The target was a DUF3617 family protein from the Telluria group, possibly a single domain of it.

Target sequence: MKMVIALFACSAGFALSAPLPQEAWRDLNVRYTIFSGYTLSDRDAPTATDRKLAILVDGPAAEEIFDSIGPDMPSSCSQEKGDRDRQKQGVQCNYTARRAAKGYECWIGLDLRTGKSIPTASC

Starting nanobody, numbered sequentially along the chain: QVQLVESGGSLVQPGGSLRLSCAASGRTLSLLIVGWFRQAPGKEREFVAAIDWIRDSTNYADSAKGRFTLSRDNTKNTVYLQMNSLKPDDTAVYYCAALNYMSRRYRMENAQYWGQGTQVTVSS

The predicted pose of the binder on its target:
Amino acid sequence: MKMVIALFACSAGFALSAPLPQEAWRDLNVRYTIFSGYTLSDRDAPTATDRKLAILVDGPAAEEIFDSIGPDMPSSCSQEKGDRDRQKQGVQCNYTARRAAKGYECWIGLDLRTGKSIPTASC
Amino acid sequence: QVQLVESGGSLVQPGGSLRLSCAASGRTLSLLIVGWFRQAPGKEREFVAAIDWIRDSTNYADSAKGRFTLSRDNTKNTVYLQMNSLKPDDTAVYYCAALNYMSRRYRMENAQYWGQGTQVTVSS
Repeated sequence: MKMVIALFACSAGFALSAPLPQEAWRDLNVRYTIFSGYTLSDRDAPTATDRKLAILVDGPAAEEIFDSIGPDMPSSCSQEKGDRDRQKQGVQCNYTARRAAKGYECWIGLDLRTGKSIPTASC
Repeated sequence: QVQLVESGGSLVQPGGSLRLSCAASGRTLSLLIVGWFRQAPGKEREFVAAIDWIRDSTNYADSAKGRFTLSRDNTKNTVYLQMNSLKPDDTAVYYCAALNYMSRRYRMENAQYWGQGTQVTVSS
């Protein structure tokens, strides 16, 4: 048994044939670095006065983030046909067309001294 | 600033093996992808292999798959290209190249840093 918790969470909407609850937690594997400098392309080791976090997200989570931060920018950094970029402050996503279903990636940047969302990836 | 220096090119017989090295110096923490290109006389430069510093993955051209292996030594900031079962068609100048932007939106052909090259000759 027991603890059929999923039913309690979604009882109200059960008759709607909704997919599994969207609030469900899912595993995510990411890569990250903590660095100093203007962007990742200029990065050095972090210092006491300059500490930034950059997180690289791919897979289904990157697609969901990409879809959530629209619209597309007028052009992509690569300028390759079919490539699409989106950005909202420190959330910088791209779709790389030649990689098809695996084409989504997002960078999430934070200034660890201030907590601000900041762009860390450049063209 | 990053400098790339290739070494290990030489004359080898067909079927032989050779290991190329690419040593990186300078602001090496900014390097994100390092790879190899080659150019035979009268031909366009072509991609051989690259290793992604962030995603810890490798990519090989079809001509290299199964024969060439890319690896790295983080303690020496060095990338190695192990070339086995060498053929005369592998004769070329081999260039190390690096890119410090990691969206995978760029092709390695647009790499920002290039070495001067090391000659590999496969001849009996």

All structures here were computed, and every statement about binding is a prediction from a modeled interface, not a measurement.

## Variant 1: position 105

Tyrosine in place of the binder's Arg105, in CDR3, left predicted binding about the same. Arginine had packed against target Cys77, Ser78 and Asn94 and formed a salt bridge with Asp85. Tyrosine still packed on Cys77 and Ser78 and hydrogen-bonded to Asp85, perhaps compensating for the lost charge. The starting design remained the parent sequence.

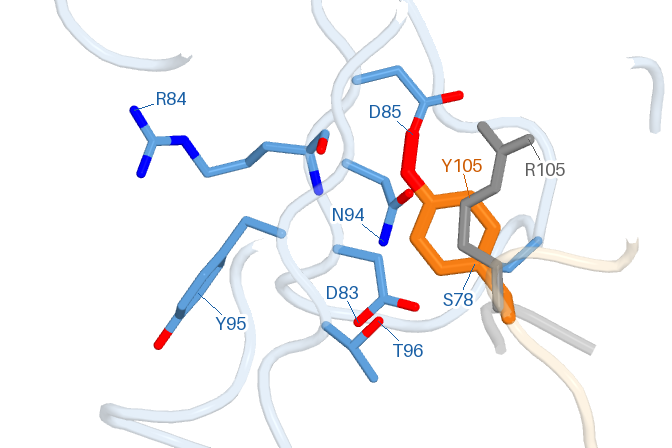
Tyrosine (orange) in place of Arg105 (gray), with target residues including Ser78, Asp85 and Asn94 in blue. In every panel, a dashed line is a polar contact in that particular model; only those that persist from model to model count as bonds in the text.

## Variant 2: position 100

With serine in place of Asn100, in CDR3, predicted binding was stronger. Asparagine had packed on target Ser41 and hydrogen-bonded to its backbone, whereas serine made no steady contact. The smaller residue may have let the loop resettle: binder Tyr101 now reached target Trp107, and binder Met102 engaged Cys77 and Asn94, although binder Arg105 left Asp85. This variant became the parent sequence.

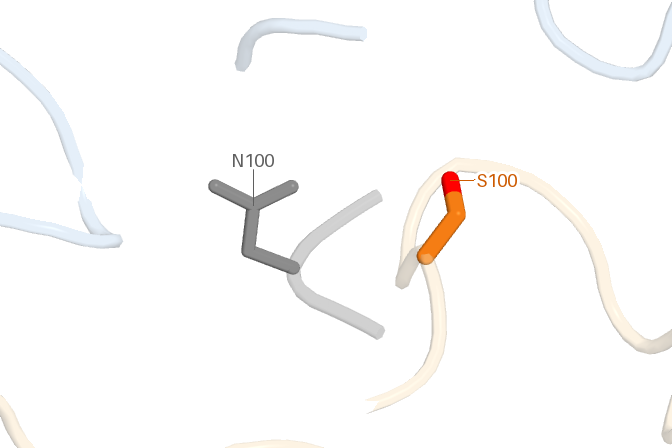
Serine in place of Asn100, with the old binder laid onto the new pose and no target residue close enough to draw.

## Variant 3: positions 28 and 105

Isoleucine in place of Thr28, in CDR1, together with tyrosine in place of Arg105 scored far below the parent sequence for predicted binding, and yielded no reliable pose. Thr28 had lacked steady contacts, while Arg105 now paired with target Asp83 and packed on Glu80 and Arg98. Tyrosine may have suited these new surroundings less well, but the effects of the changes could not be separated.

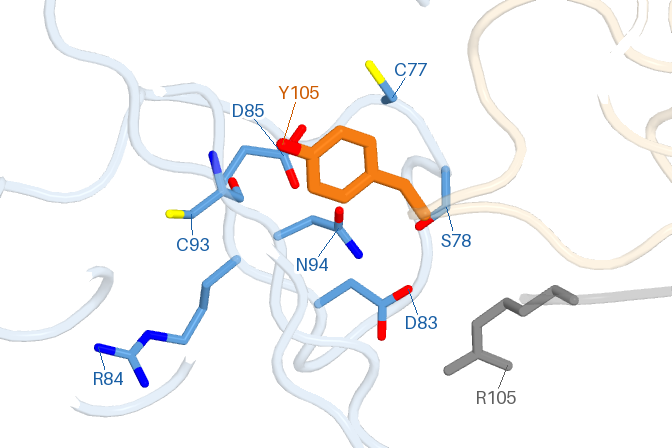
Tyrosine in place of Arg105, laid onto the earlier pose near target Ser78, Asp83 and Asp85.

## Variant 4: position 102

Arginine in place of Met102 made no appreciable difference to predicted affinity and was not kept. It preserved methionine's packing on target Cys77 and Ala121 and the backbone hydrogen bond to Asn94. A new salt bridge to Asp85 and contact with Ser122 may have been offset by lost packing on Trp107.

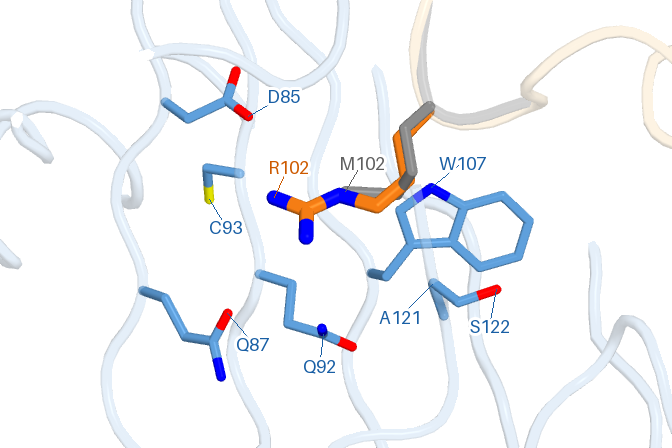
Arginine in place of Met102, near target Asp85, Trp107, Ala121 and Ser122.

## Variant 5: position 55

Serine in place of Arg55, in CDR2, was predicted to weaken binding greatly, and the binder could not be placed with confidence. Arginine had lain against target Leu56 and formed a salt bridge with Glu105. Serine probably lacked both the reach and the charge to do this.

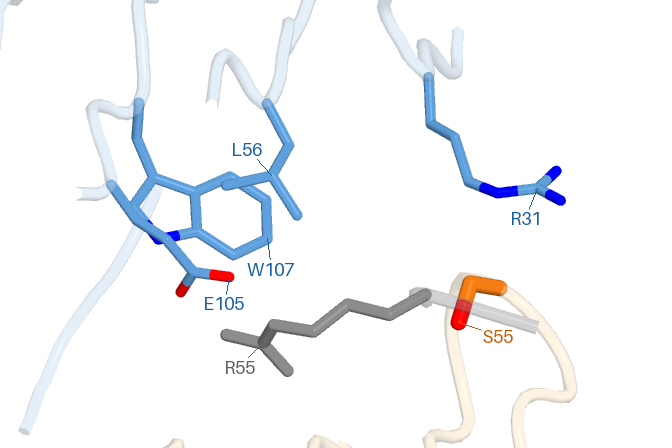
Serine in place of Arg55, laid onto the earlier pose near target Leu56 and Glu105.

## Variant 6: positions 54 and 104

With proline in place of Ile54, in CDR2, and tyrosine in place of Arg104, in CDR3, predicted affinity was far lower, and no dependable pose emerged. Ile54 had packed on target Trp107 and made a backbone hydrogen bond to target Arg31, while Arg104 had paired with target Glu105. Proline restricts the backbone and tyrosine lacks a positive charge, so either change could have been responsible.

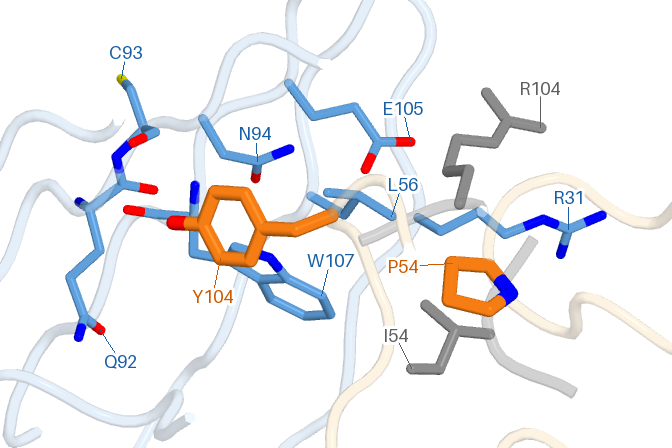
Proline in place of Ile54 and tyrosine in place of Arg104, laid onto the earlier pose near target Arg31, Glu105 and Trp107.

## Variant 7: position 27

Lysine in place of Arg27, in CDR1, gave weaker predicted binding. Arginine had formed a salt bridge with target Asp42. Lysine paired with Asp44 instead, while packing on Asp42 and hydrogen-bonding to its backbone, and binder Arg104 lost its packing on target Arg99. These contacts did not clearly explain the decline, but keeping the charge was not enough.

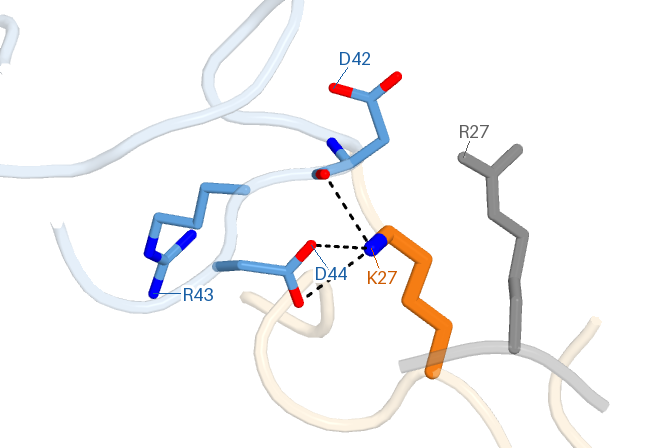
Lysine in place of Arg27, beside target Asp42, Arg43 and Asp44.

## Variant 8: position 55

For isoleucine in place of Arg55, predicted binding was much weaker, with no trustworthy pose. A hydrophobic side chain might suit target Leu56, but it could not replace arginine's salt bridge to Glu105.

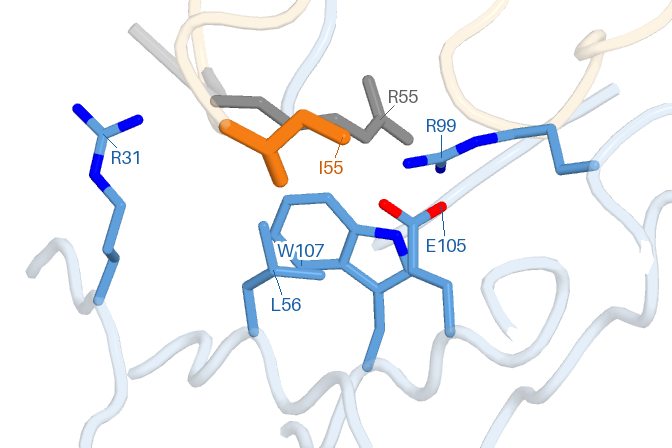
Isoleucine in place of Arg55, near target Leu56, Glu105 and Trp107.

## Variant 9: position 54

Phenylalanine in place of Ile54 sharply lowered predicted affinity and left the pose uncertain. The ring was also hydrophobic, but may have been too bulky to fit against target Trp107 while preserving the backbone hydrogen bond to target Arg31.

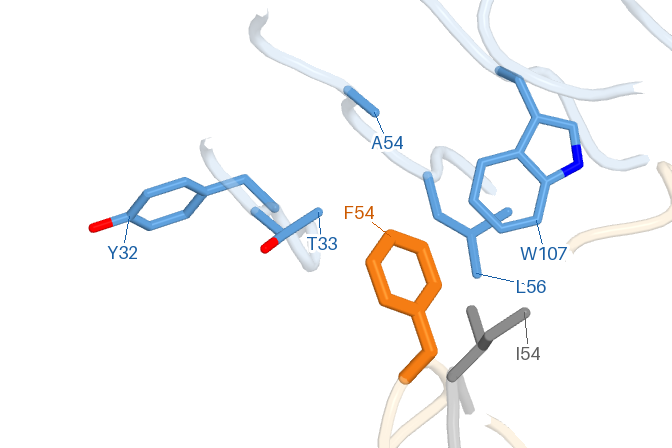
Phenylalanine in place of Ile54, near target Thr33, Leu56 and Trp107.

## Variant 10: position 30

Glutamate in place of Ser30, in CDR1, was predicted to weaken binding severely, and no convincing pose was found. Serine had only grazed target Ser41 and Arg43. A longer, acidic side chain may have crowded this loop or been repelled by its Asp42 and Asp44.

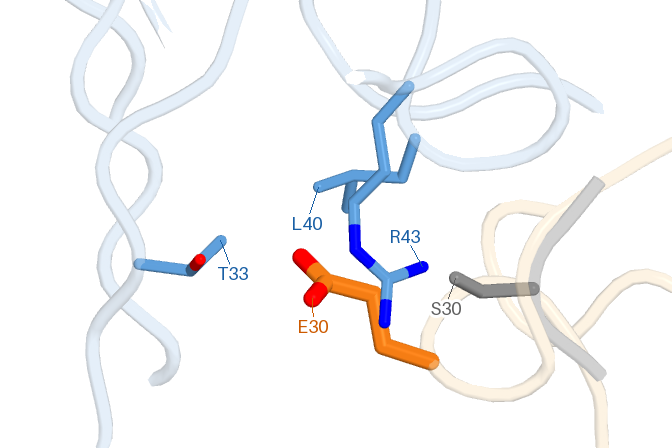
Glutamate in place of Ser30, laid onto the earlier pose near target Thr33, Leu40 and Arg43.

## Variant 11: positions 101 and 112

Proline in place of Tyr101 and tyrosine in place of Gln112, both in CDR3, together made predicted binding far stronger. Tyr101 had packed on target Leu40, Trp107 and Ala121 and hydrogen-bonded to Ser122; proline retained only the Trp107 contact. Where Gln112 had just brushed target Cys123, tyrosine packed on Cys123 and Ser41 and hydrogen-bonded to Ser41 and Ser122. Binder Ser100 also engaged Ser122 and Cys123.

Proline may have stiffened the loop while tyrosine extended the interface, but neither could be credited alone. Both entered the parent sequence.

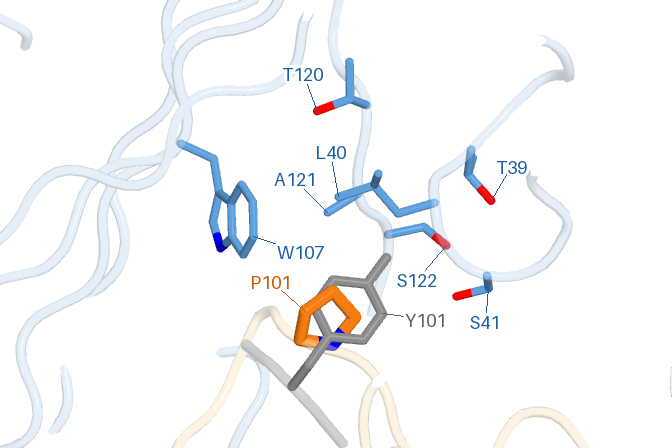
Proline in place of Tyr101, near target Leu40, Trp107, Ala121 and Ser122.

## Variant 12: position 55

Tyrosine in place of Arg55 scored far below the new parent sequence for predicted binding. It still packed on target Leu56, but offered Glu105 a hydrogen bond instead of a salt bridge. Binder Thr28 gained contact with target Asp44, while salt bridges from binder Arg27 to Asp44 and binder Asp56 to target Arg31 disappeared. As with serine and isoleucine, the missing positive charge was a likely cause.

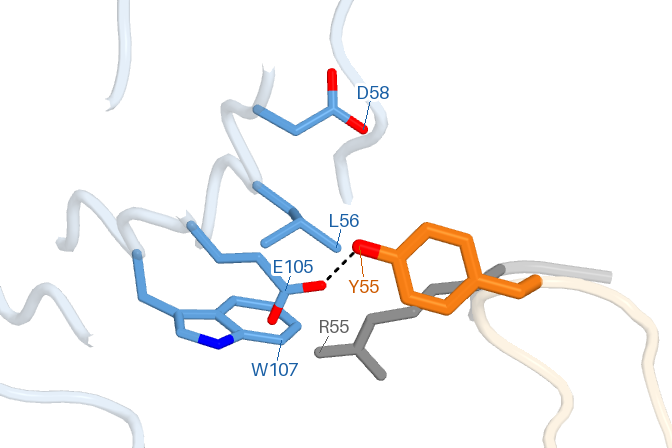
Tyrosine in place of Arg55, near target Leu56, Asp58 and Glu105.

## Variant 13: position 27

With histidine in place of Arg27, predicted affinity was essentially unchanged, and the parent sequence stood. Arginine's salt bridge, by now with target Asp44, gave way to a glancing contact. Binder Ser30 gained packing on target Asp42, while binder Tyr113 lost its hydrogen bond there. The salt bridge thus appeared dispensable in this background.

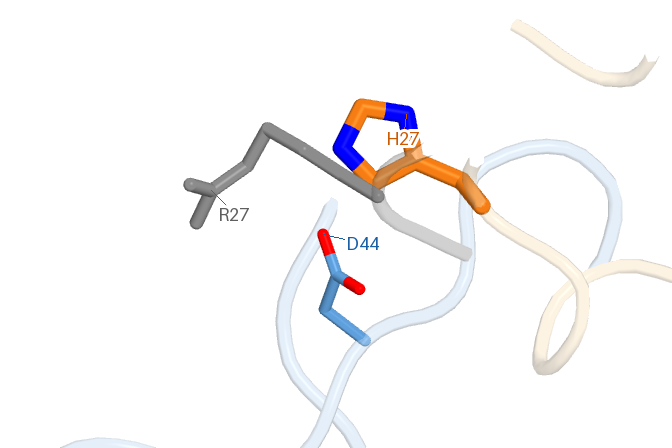
Histidine in place of Arg27, beside target Asp44.

## Variant 14: position 101

Phenylalanine in place of Pro101 lowered predicted affinity. It kept the packing on target Trp107 and added Leu40 and Ala121, much like the original tyrosine. The extra contact did not help, suggesting that proline's compactness or backbone constraint mattered more.

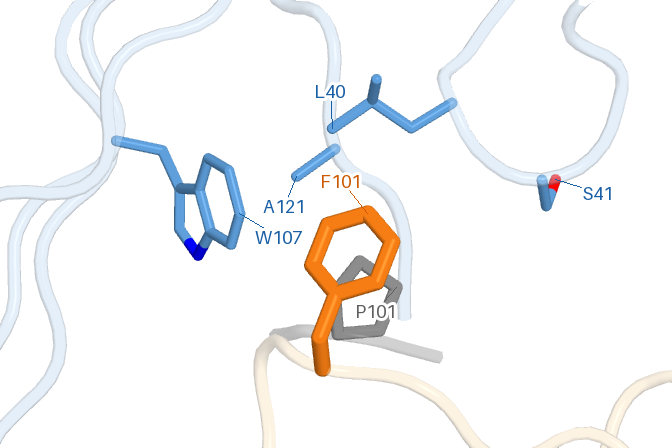
Phenylalanine in place of Pro101, near target Leu40, Trp107 and Ala121.

## Variant 15: position 31

Isoleucine in place of the binder's Leu31, in CDR1, was predicted to strengthen binding. Neither residue touched the target steadily, so the effect was probably indirect, through loop shape. Neighboring Ser30 now packed on target Asp42 and Arg43 and formed a backbone hydrogen bond with Arg43, although binder Asn110 and Tyr113 lost hydrogen bonds to the target. The change was kept.

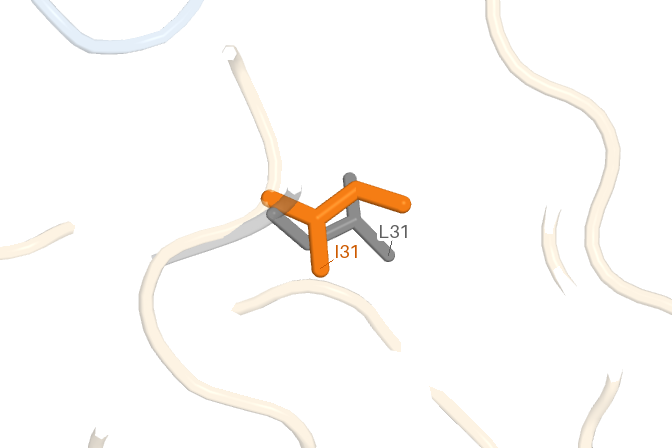
Isoleucine in place of Leu31, with no target residue close enough to draw.

## The final design and the target's preferences

The best design carried Ile31, Ser100, Pro101 and Tyr112. Its modeled interface was confident, and its predicted binding was far stronger than that of the starting nanobody.

Final sequence: QVQLVESGGSLVQPGGSLRLSCAASGRTLSILIVGWFRQAPGKEREFVAAIDWIRDSTNYADSAKGRFTLSRDNTKNTVYLQMNSLKPDDTAVYYCAALSPMSRRYRMENAYYWGQGTQVTVSS

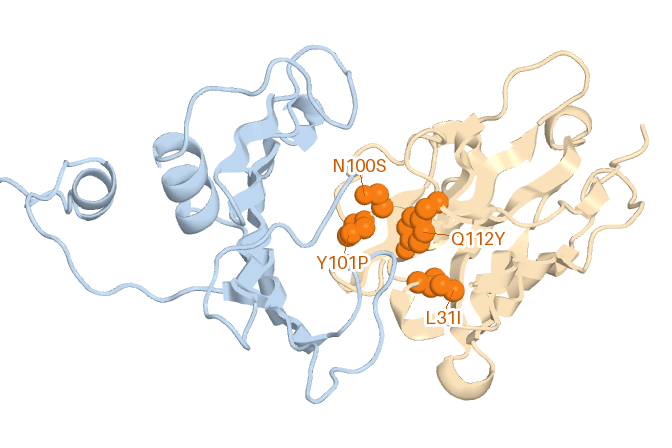
The final complex, with the target in pale blue, the binder in pale orange and the changed side chains as orange spheres.

In CDR2, the predictions favored arginine at 55, lying on target Leu56 and pairing with Glu105, and isoleucine at 54 against target Trp107. Binder Arg104 and Asp56 added salt bridges to target Glu105 and Arg31, respectively, though neither was changed alone.

Along the target loop from Leu40 to Ala45, they favored a close CDR1 fit, with backbone hydrogen bonds from Leu29 and a small Ser30, apparently supported by isoleucine at 31. Arginine or histidine served at 27.

In CDR3, they favored a small serine at 100 near target Ser122 and Cys123, and proline at 101 against Leu40 and Trp107, combined with tyrosine at 112 against Ser41. Position 102 accepted a long side chain, methionine or arginine, beside target Cys77 and Ala121.

The predictions argued against uncharged replacements at 55, phenylalanine at 54 or 101, glutamate at 30 and lysine at 27.